A binder for this site on a bacterial cyclic nucleotide-binding domain-containing protein must cover a strip of nonpolar helical surface while accommodating the charged and polar groups around it. All structures and effects on binding described here come from modeling and have not been tested experimentally.

Target: MSTNENQLPAQGFLASLADHEREALHRLGEELSFGEAEPVIQEGTSQDHLYVLLKGRCKVLQKHVAPAVTAWLEEGDSFGEVNLFDLEQQGASASVQGAENIVVWRIDRNSLNTFIASHPDASLRLVVGLATLLSKRLRSVNEHVKKMSVWTRS

Starting binder: MSFFDYSKFSEEEILKFFEDFLKADKETEENLKKFNVENPYYKKLFKAVAALFKLAFKLYKKRR

Folding the sequences together gives this model.
């Protein structure tokens, strides 16, 4: 009998997975807690996990962009996947830290590959879900750029 | 009854997702250039999405 929260939310890229598929995926990763402003991912450092925010809010920061906060993450959002699928392993492209005390779930590349091998049908749905989510984030970058342009005009 | 059926991810649907992605990419590139904004995250984001679509097509063909 489980005494902990051990279900992934049916949100984002996970929305297309059945309950037992999310449970199987969850078992291949781990839950971690972070304090407010404690970094989960530091820009430029090595990073090989996919994360899902389970509780609290996170902010995304980049040194080369003004303002430095480039996105906010809410419960059910994923992050870290960009570097996971970057075969060049160039380090994290942004920092992610809690805006409050947070709980995340994470899975490394090898464990994700285990899931793909054992659940190929669910993995197709998962991968399409991730691709769709990241495409939405690309649109969010565009909207952020457009809003900054409007705000700097008199 | 399940509403989600992975057989509904036809090649046409996967290609539609990819096409929508490329349109969004083109728009974002144009605005970054127009406003002289550098965003290294954007480049990594594009590469990650492209890699995910390649994986999706591979998994789809494996099921056929």
């Amino acid at each position: 009998m489980s005494t902990n929260e051990n279900q992934l939310p049916a949100q984002g890229f996970l929305a297309s997975l059945a309950d037992h598929e999310r449970e199987a995926l969850h078992r291949l990763g781990e839950e971690l807690s972070f304090g407010e402003a404690e970094p989960v991912i530091q820009e430029g450092t090595s990073q090989d996990h996919l994360y899902v925010l389970l509780k609290g809010r996170c902010k995304v920061l980049q040194k080369h962009v003004a303002p430095a906060v480039t996105a906010w993450l809410e419960e059910g959002d994923s992050f870290g996947e960009v570097n996971l699928f970057d075969l060049e392993q160039q380090g994290a492209s942004a920092s992610v830290q809690g805006a409050e005390n947070i709980v995340v779930w994470r899975i490394d590349r090898n464990s994700l590959n285990t899931f793909i091998a054992s659940h190929p049908d669910a993995s197709l749905r998962l991968v399409v879900g991730l691709a769709t989510l990241l495409s939405k984030r690309l649109r969010s970058v565009n909207e952020h750029v457009k809003k900054m342009s409007v705000w700097t005009r008199s | 009854m399940s509403f989600f059926d992975y057989s509904k991810f036809s090649e046409e649907e996967i290609l539609k997702f990819f096409e929508d992605f490329l349109k969004a990419d083109k728009e974002t590139e144009e605005n970054l250039k127009k406003f002289n904004v550098e965003n290294p995250y954007y480049k990594k984001l594009f590469k990650a999405v492209a890699a995910l679509f390649k994986l999706a097509f591979k998994l789809y063909k494996k099921r056929r």

The binder has two helices. Mutated residues always belong to the binder, and the partners they contact belong to the target.

## Round 1

Tyr6→Val/Phe35→Gln/Leu45→Tyr alters residues that touch Arg125, Val145/Ser149 and Leu134/Arg137/Leu138, respectively. Predicted affinity decreases sharply. No reliable binding pose emerges, so any explanation is tentative, but tyrosine may fit poorly in leucine's largely nonpolar niche.

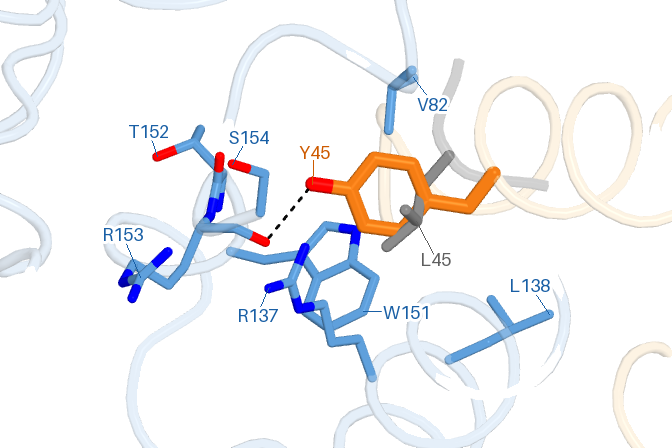
Leu45→Tyr is shown with Val82, Arg137 and Leu138, with the old side chain gray, the new one orange and target residues blue. These views use one predicted model apiece and draw its polar contacts as dashes; the text follows the consensus of the predictions, so the two can differ.

## Round 2

In Lys44→Arg/Lys47→Arg/Tyr60→Phe, Lys44 starts against the Gln90–Ser93 loop, Lys47 pairs with Glu88, and Tyr60 touches Leu124. The combination is predicted to stabilize the complex and becomes the current lead. The arginines form salt bridges with Asp86, Arg44 hydrogen-bonds to the Gln89 and Gly91 backbone, and Phe60 retains Leu124. Arginine's broad guanidinium group probably suits this oxygen-rich loop.

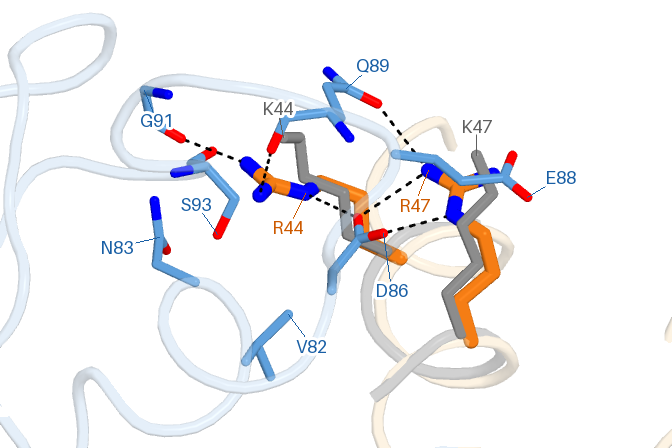
Lys44→Arg/Lys47→Arg is shown with Asp86, Glu88, Gln89 and Gly91.

## Round 3

Phe3→Ile/Glu38→His/Tyr42→Leu changes two loop residues without lasting contacts and a helix 2 tyrosine resting on Leu138. The result is a predicted loss. Leu42 touches Val141 instead, perhaps a poor exchange for aromatic coverage of Leu138.

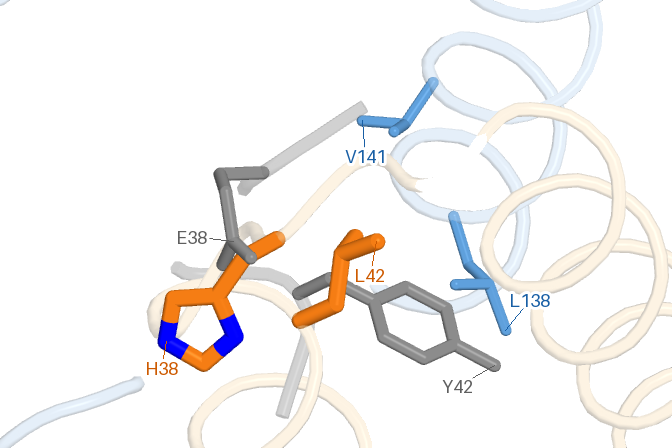
Glu38→His/Tyr42→Leu is shown with Leu138 and Val141.

## Round 4

Met1→Ile/Phe21→Leu/Glu27→Asn replaces a terminal residue grazing Lys136, a ring on Leu138, and a glutamate touching Asn142 and paired with Lys146. Predicted affinity decreases. Leu21 shifts to Ser135 and neutral Asn27 loses the salt bridge; either could contribute.

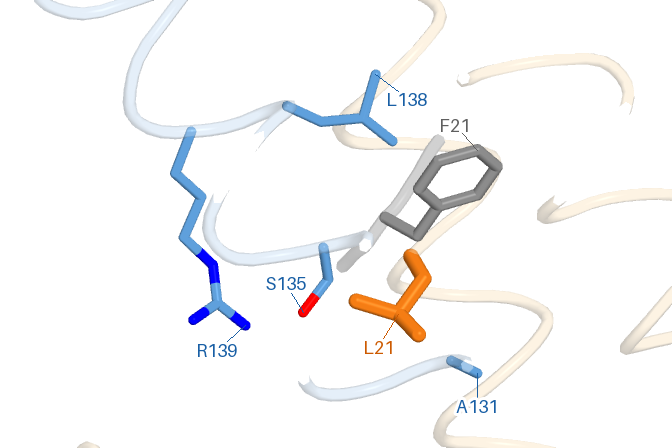
Phe21→Leu is shown with Ser135 and Leu138.

## Round 5

Arg44→Met/Arg47→Gln/Leu52→Arg involves the partners of Asp86 and a helix 2 leucine nestled among Phe85, Val127, Leu130 and Ala131. A large predicted loss follows, with no dependable pose. Removing charge beside the acidic loop while adding it to a hydrophobic pocket is plausibly costly on both fronts.

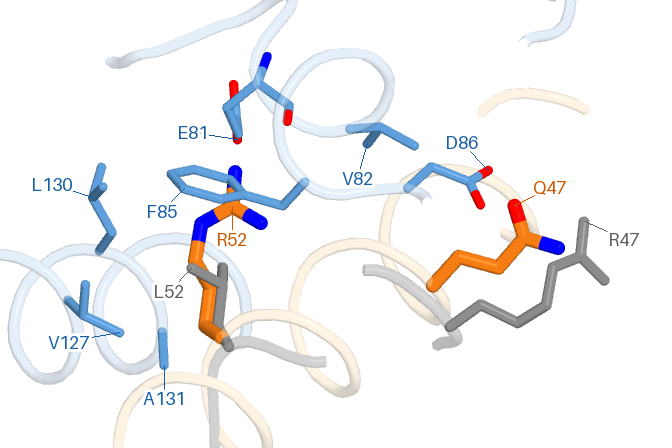
Arg47→Gln/Leu52→Arg is shown with Phe85, Asp86, Val127 and Leu130.

## Round 6

In Phe3→Leu/Phe9→Leu/Ala24→Pro, Phe3 has no persistent partner, Phe9 covers Leu124, Arg125 and Val128, and Ala24 meets Arg139. The set is predicted to destabilize the complex strongly. Leu9 disengages, and helix 1 loses polar links to Asn142 and Lys146. Proline, lacking a backbone NH, may distort that helix.

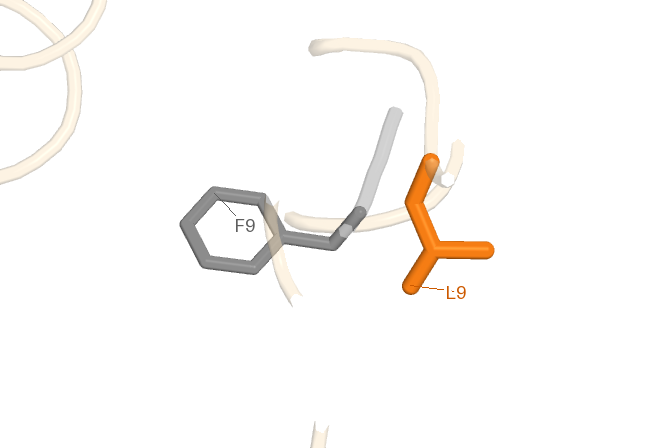
Phe9→Leu is shown with the old binder overlaid on the new pose and no target residue close enough to draw.

## Round 7

Thr28→Ala/Val37→Glu/Tyr42→Leu alters contacts with Asn142 (Thr28) and Leu138 (Tyr42), plus a loop valine without a steady partner. Predicted affinity falls steeply. Ala28 keeps Asn142, Leu42 again moves to Val141, and the binder's Leu32 leaves Val145. Thinner packing may contribute, though the contacts hardly explain so large a drop.

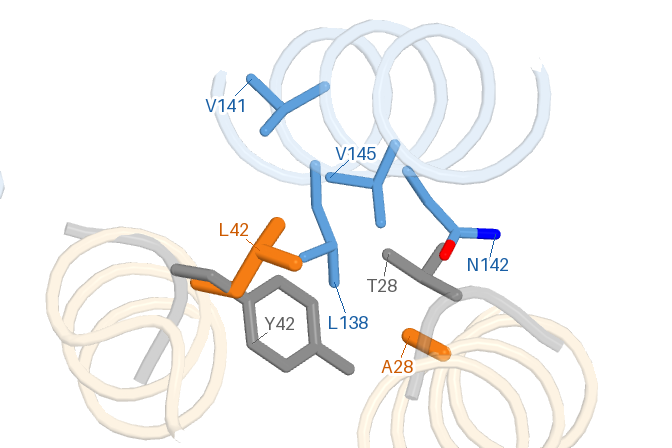
Thr28→Ala/Tyr42→Leu is shown with Leu138, Val141 and Asn142.

## Round 8

Met1→Leu/Arg47→Phe/Leu52→Asn changes the terminus near Lys136, a partner of Asp86 and Glu88, and the leucine in the Phe85 pocket. This gives a predicted loss. Phe47 finds no partner, while Asn52 stays in the pocket but loses Leu130. The broken salt bridge and an amide in greasy surroundings are likely costs.

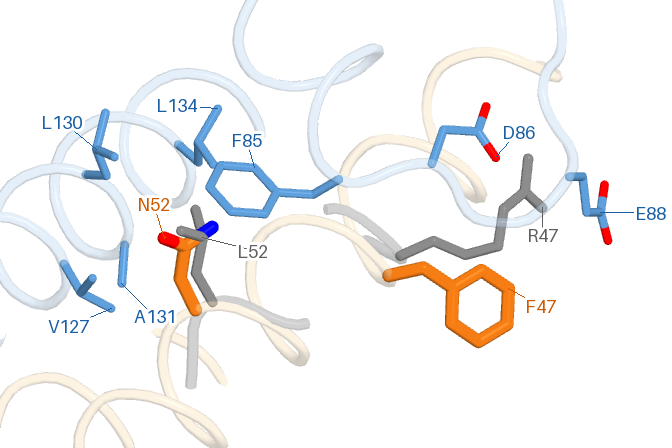
Arg47→Phe/Leu52→Asn is shown with Phe85, Asp86, Glu88 and Leu130.

## Round 9

Before Phe9→Met/Asp25→Lys/Val49→Ile, Phe9 lies on Leu124, Arg125 and Val128, Asp25 brushes Leu138, and Val49 meets Leu134. Predicted affinity increases, making this the current lead. Each replacement keeps the same partners, and the binder's Phe46 now reaches Leu138. Flexible methionine and bulkier isoleucine may fit more snugly, but the contacts single out no cause.

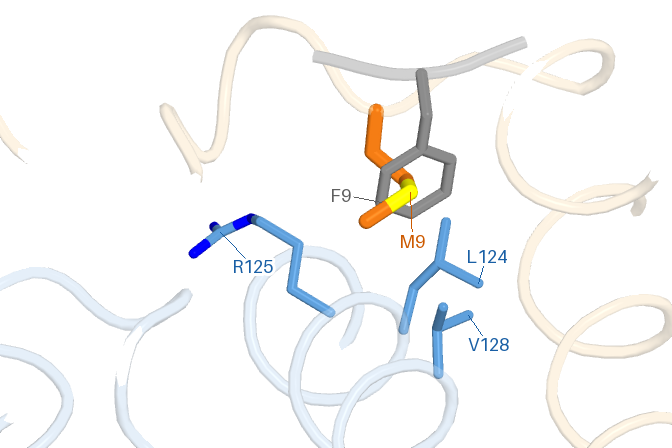
Phe9→Met is shown with Leu124, Arg125 and Val128.

## Round 10

Phe17→Trp/Asn31→Tyr/Ala48→Phe enlarges a ring on Val128 and Thr132, a hydrogen-bond partner of Asn142, and an alanine against Val82 and Phe85. The predicted loss is large. Phe48 additionally reaches Glu81, Leu130 and Leu134, yet the binder's arginines lose packing against Asp86, suggesting that the ring wedges the loop away. Trp17 also loses Thr132, and Tyr31 the hydrogen bond.

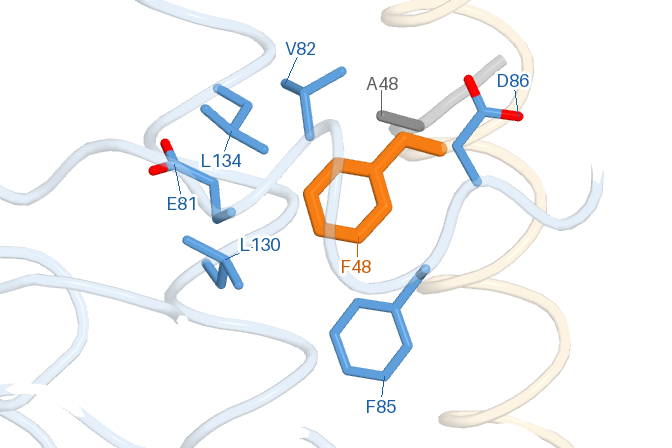
Ala48→Phe is shown with Val82, Phe85, Asp86 and Leu134.

## Round 11

Thr28→Val/Leu45→Met/Ala48→Thr modifies residues on Leu138, Leu134/Leu138 and Val82/Phe85, respectively. Predicted affinity is essentially unchanged, and the current lead stays. Val28 and Met45 retain Leu138, while Thr48 hydrogen-bonds to the Val82 backbone but leaves Phe85. These modest changes may be tolerated individually or offset one another.

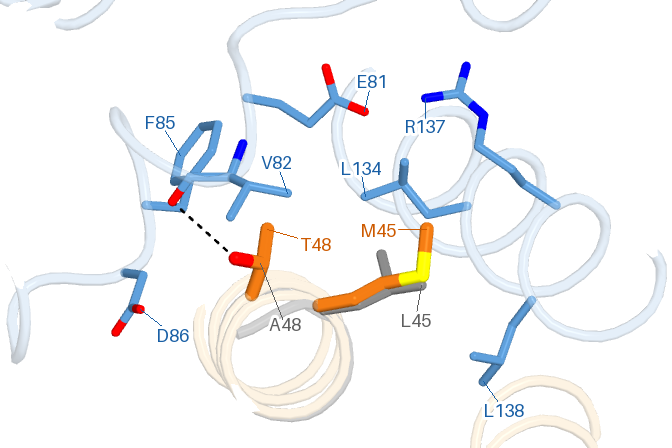
Leu45→Met/Ala48→Thr is shown with Val82, Phe85 and Leu138.

## Round 12

Leu45→Phe/Phe53→Ile/Arg63→Lys changes helix 2 residues contacting Leu134/Leu138, Ala131 and Asp121/Leu124, respectively. The trio is predicted to destabilize the complex. Phe45 trades Leu138 for Val82 and Arg137, Ile53 loses Ala131, and Lys63 keeps the Asp121 salt bridge but not Leu124. Poorer nonpolar fit seems the likeliest reason.

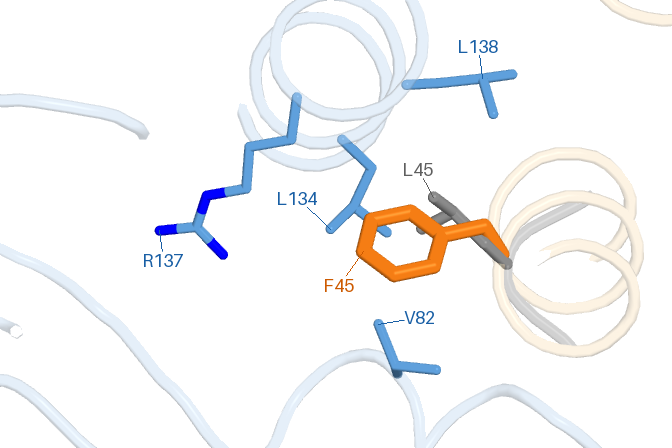
Leu45→Phe is shown with Val82, Leu134, Arg137 and Leu138.

## Round 13

Glu27→Met/Asn31→Asp/Phe60→Tyr replaces helix 1 residues that hydrogen-bond to Asn142 and contact Lys146, along with the ring on Leu124. Predicted affinity decreases greatly. Tyr60 keeps Leu124, but Met27 and Asp31 only skim the target. Losing the hydrogen bonds and Glu27's salt bridge probably matters, and Asp31 supplies no replacement bridge.

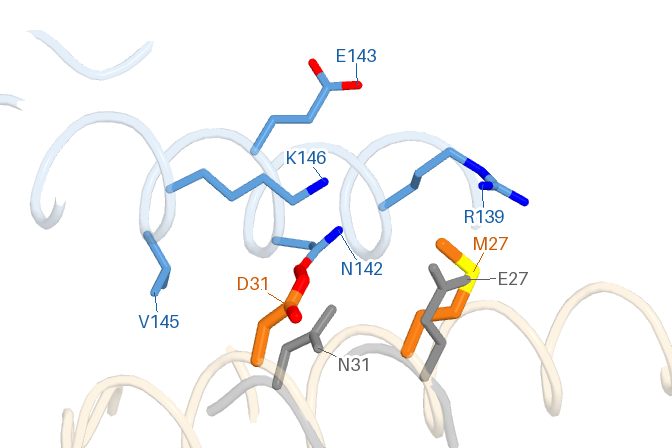
Glu27→Met/Asn31→Asp is shown with Asn142 and Lys146.

## Round 14

Asp5→Gly/Ala24→Leu changes a loop residue with no steady contact and the helix 1 alanine on Arg139. The pair brings a predicted gain and becomes the current lead. Leu24 spans Leu138 and Arg139, the binder's Ile49 also reaches Leu138, and Gly5 grazes Ser16 and Arg125. Fuller burial of Leu138 is a plausible reason, although glycine may contribute.

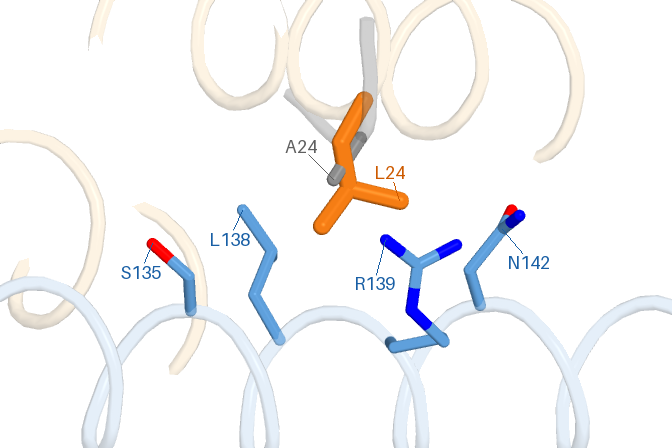
Ala24→Leu is shown with Leu138 and Arg139.

## Round 15

In Tyr6→Pro/Glu19→Asn/Tyr41→Glu, the tyrosines originally touch Ala18 and Ser93, respectively, while Glu19 has no regular partner. Predicted affinity holds about level, and the variant is not kept. Pro6 disengages and Glu41 only brushes Gln62 and Ser93, suggesting that these peripheral contacts contribute little.

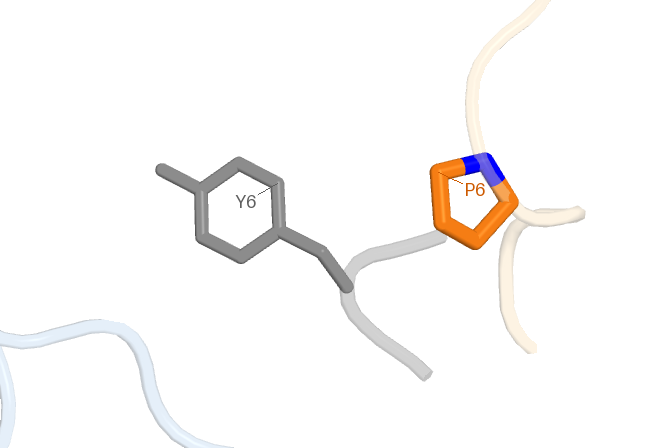
Tyr6→Pro is shown with the old binder superimposed on the new pose and no target residue within drawing range.

## Round 16

Lys34→Met/Ala51→Val/Leu52→Arg alters a lysine near like-charged Arg153, an alanine grazing Phe85, and the pocket leucine. The combination is predicted to destabilize the complex severely. Val51 presses on Phe85, while Arg52 leaves Phe85 and Leu130 and hydrogen-bonds to the Glu81 backbone. The binder's Arg44 also loses its Asp86 salt bridge. Burying charge probably outweighs any relief of repulsion near Arg153.

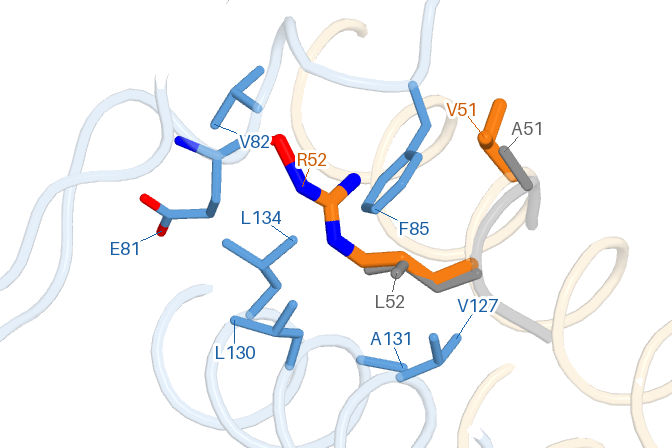
Ala51→Val/Leu52→Arg is shown with Glu81, Phe85, Val127 and Leu130.

## Round 17

Thr28→Val/Asn31→Met/Leu55→Ser changes residues contacting Leu138/Asn142, Asn142/Lys146 and Val127, respectively. A predicted loss results. Val28 keeps its partners, but Met31 forfeits the Asn142 hydrogen bond and Ser55 scarcely reaches Val127. Since Val28 also appeared in the neutral round 11, the other two are likelier causes.

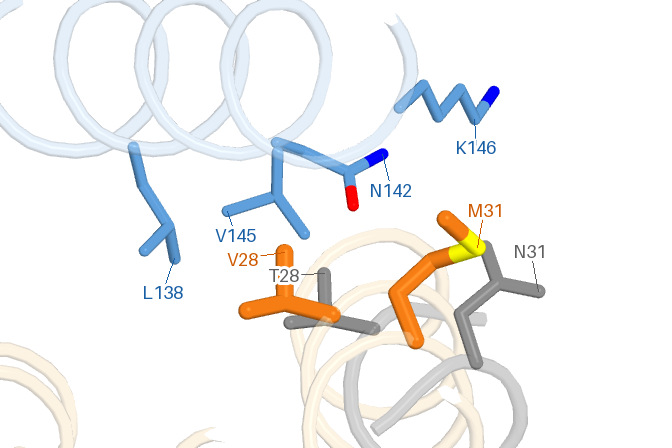
Thr28→Val/Asn31→Met is shown with Leu138, Asn142 and Lys146.

## Round 18

In Gly5→Glu/Arg47→Tyr/Ala51→Met, Gly5 lies near Ser16 and Arg125, Arg47 engages Asp86, Glu88 and Gln89, and Ala51 skims Phe85. Predicted affinity decreases. Glu5 makes no steady contact, Met51 adds none, and Tyr47 merely brushes the acidic loop, so the lost salt bridges are the probable cost.

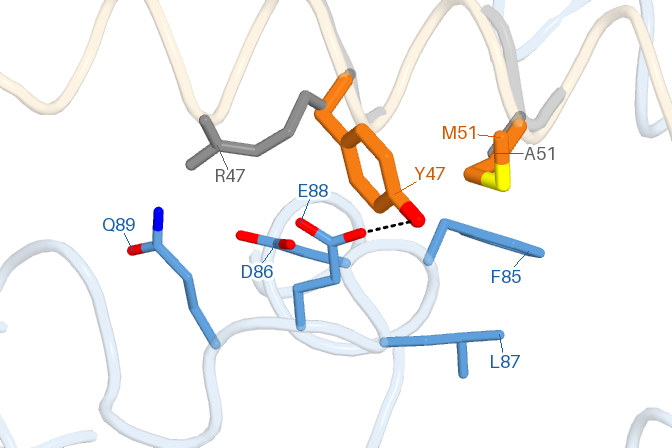
Arg47→Tyr/Ala51→Met is shown with Phe85, Asp86, Glu88 and Gln89.

## What the target wants

The best design comes from round 14 and carries the mutations of rounds 2, 9 and 14. Its interface is confidently modeled, and its predicted affinity is far above the starting binder's.

Final binder: MSFFGYSKMSEEEILKFFEDFLKLKKETEENLKKFNVENPYYKRLFRAIAALFKLAFKLFKKRR

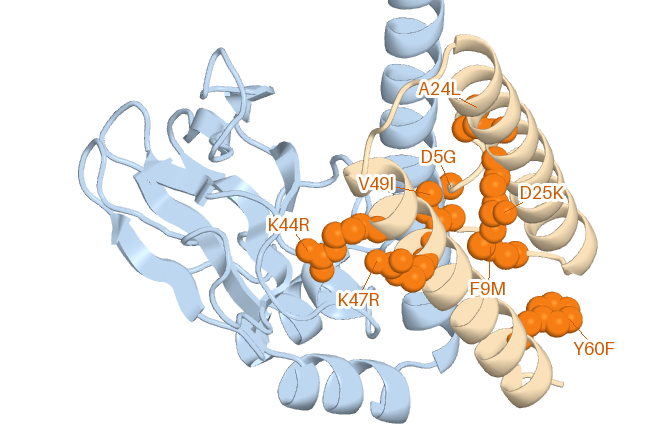
The final complex is shown with the target pale blue, the binder pale orange and side chains differing from the start as orange spheres.

Because mutations came in groups, individual preferences remain inferences. The predictions favor a hydrophobic core: binder Leu52 in the target's Phe85 pocket, a small residue at binder position 48, and flexible aliphatic chains at 45 and 49 against Leu134 and Leu138. The binder's Phe21, Leu24 and Tyr42 further cover Leu138, while its Met9, Leu55 and Phe60 extend the packing over Leu124, Val127 and Val128.

At the rim, they favor binder arginines at 44 and 47 facing the Asp86–Glu88 loop, Glu27 and Asn31 facing Asn142 and Lys146, and a positive charge retained at 63 opposite Asp121. They disfavor polar or charged side chains at binder position 52, aromatic rings at 45, 47 or 48, proline within helix 1, and trading the rim's salt bridges and hydrogen bonds for nonpolar bulk.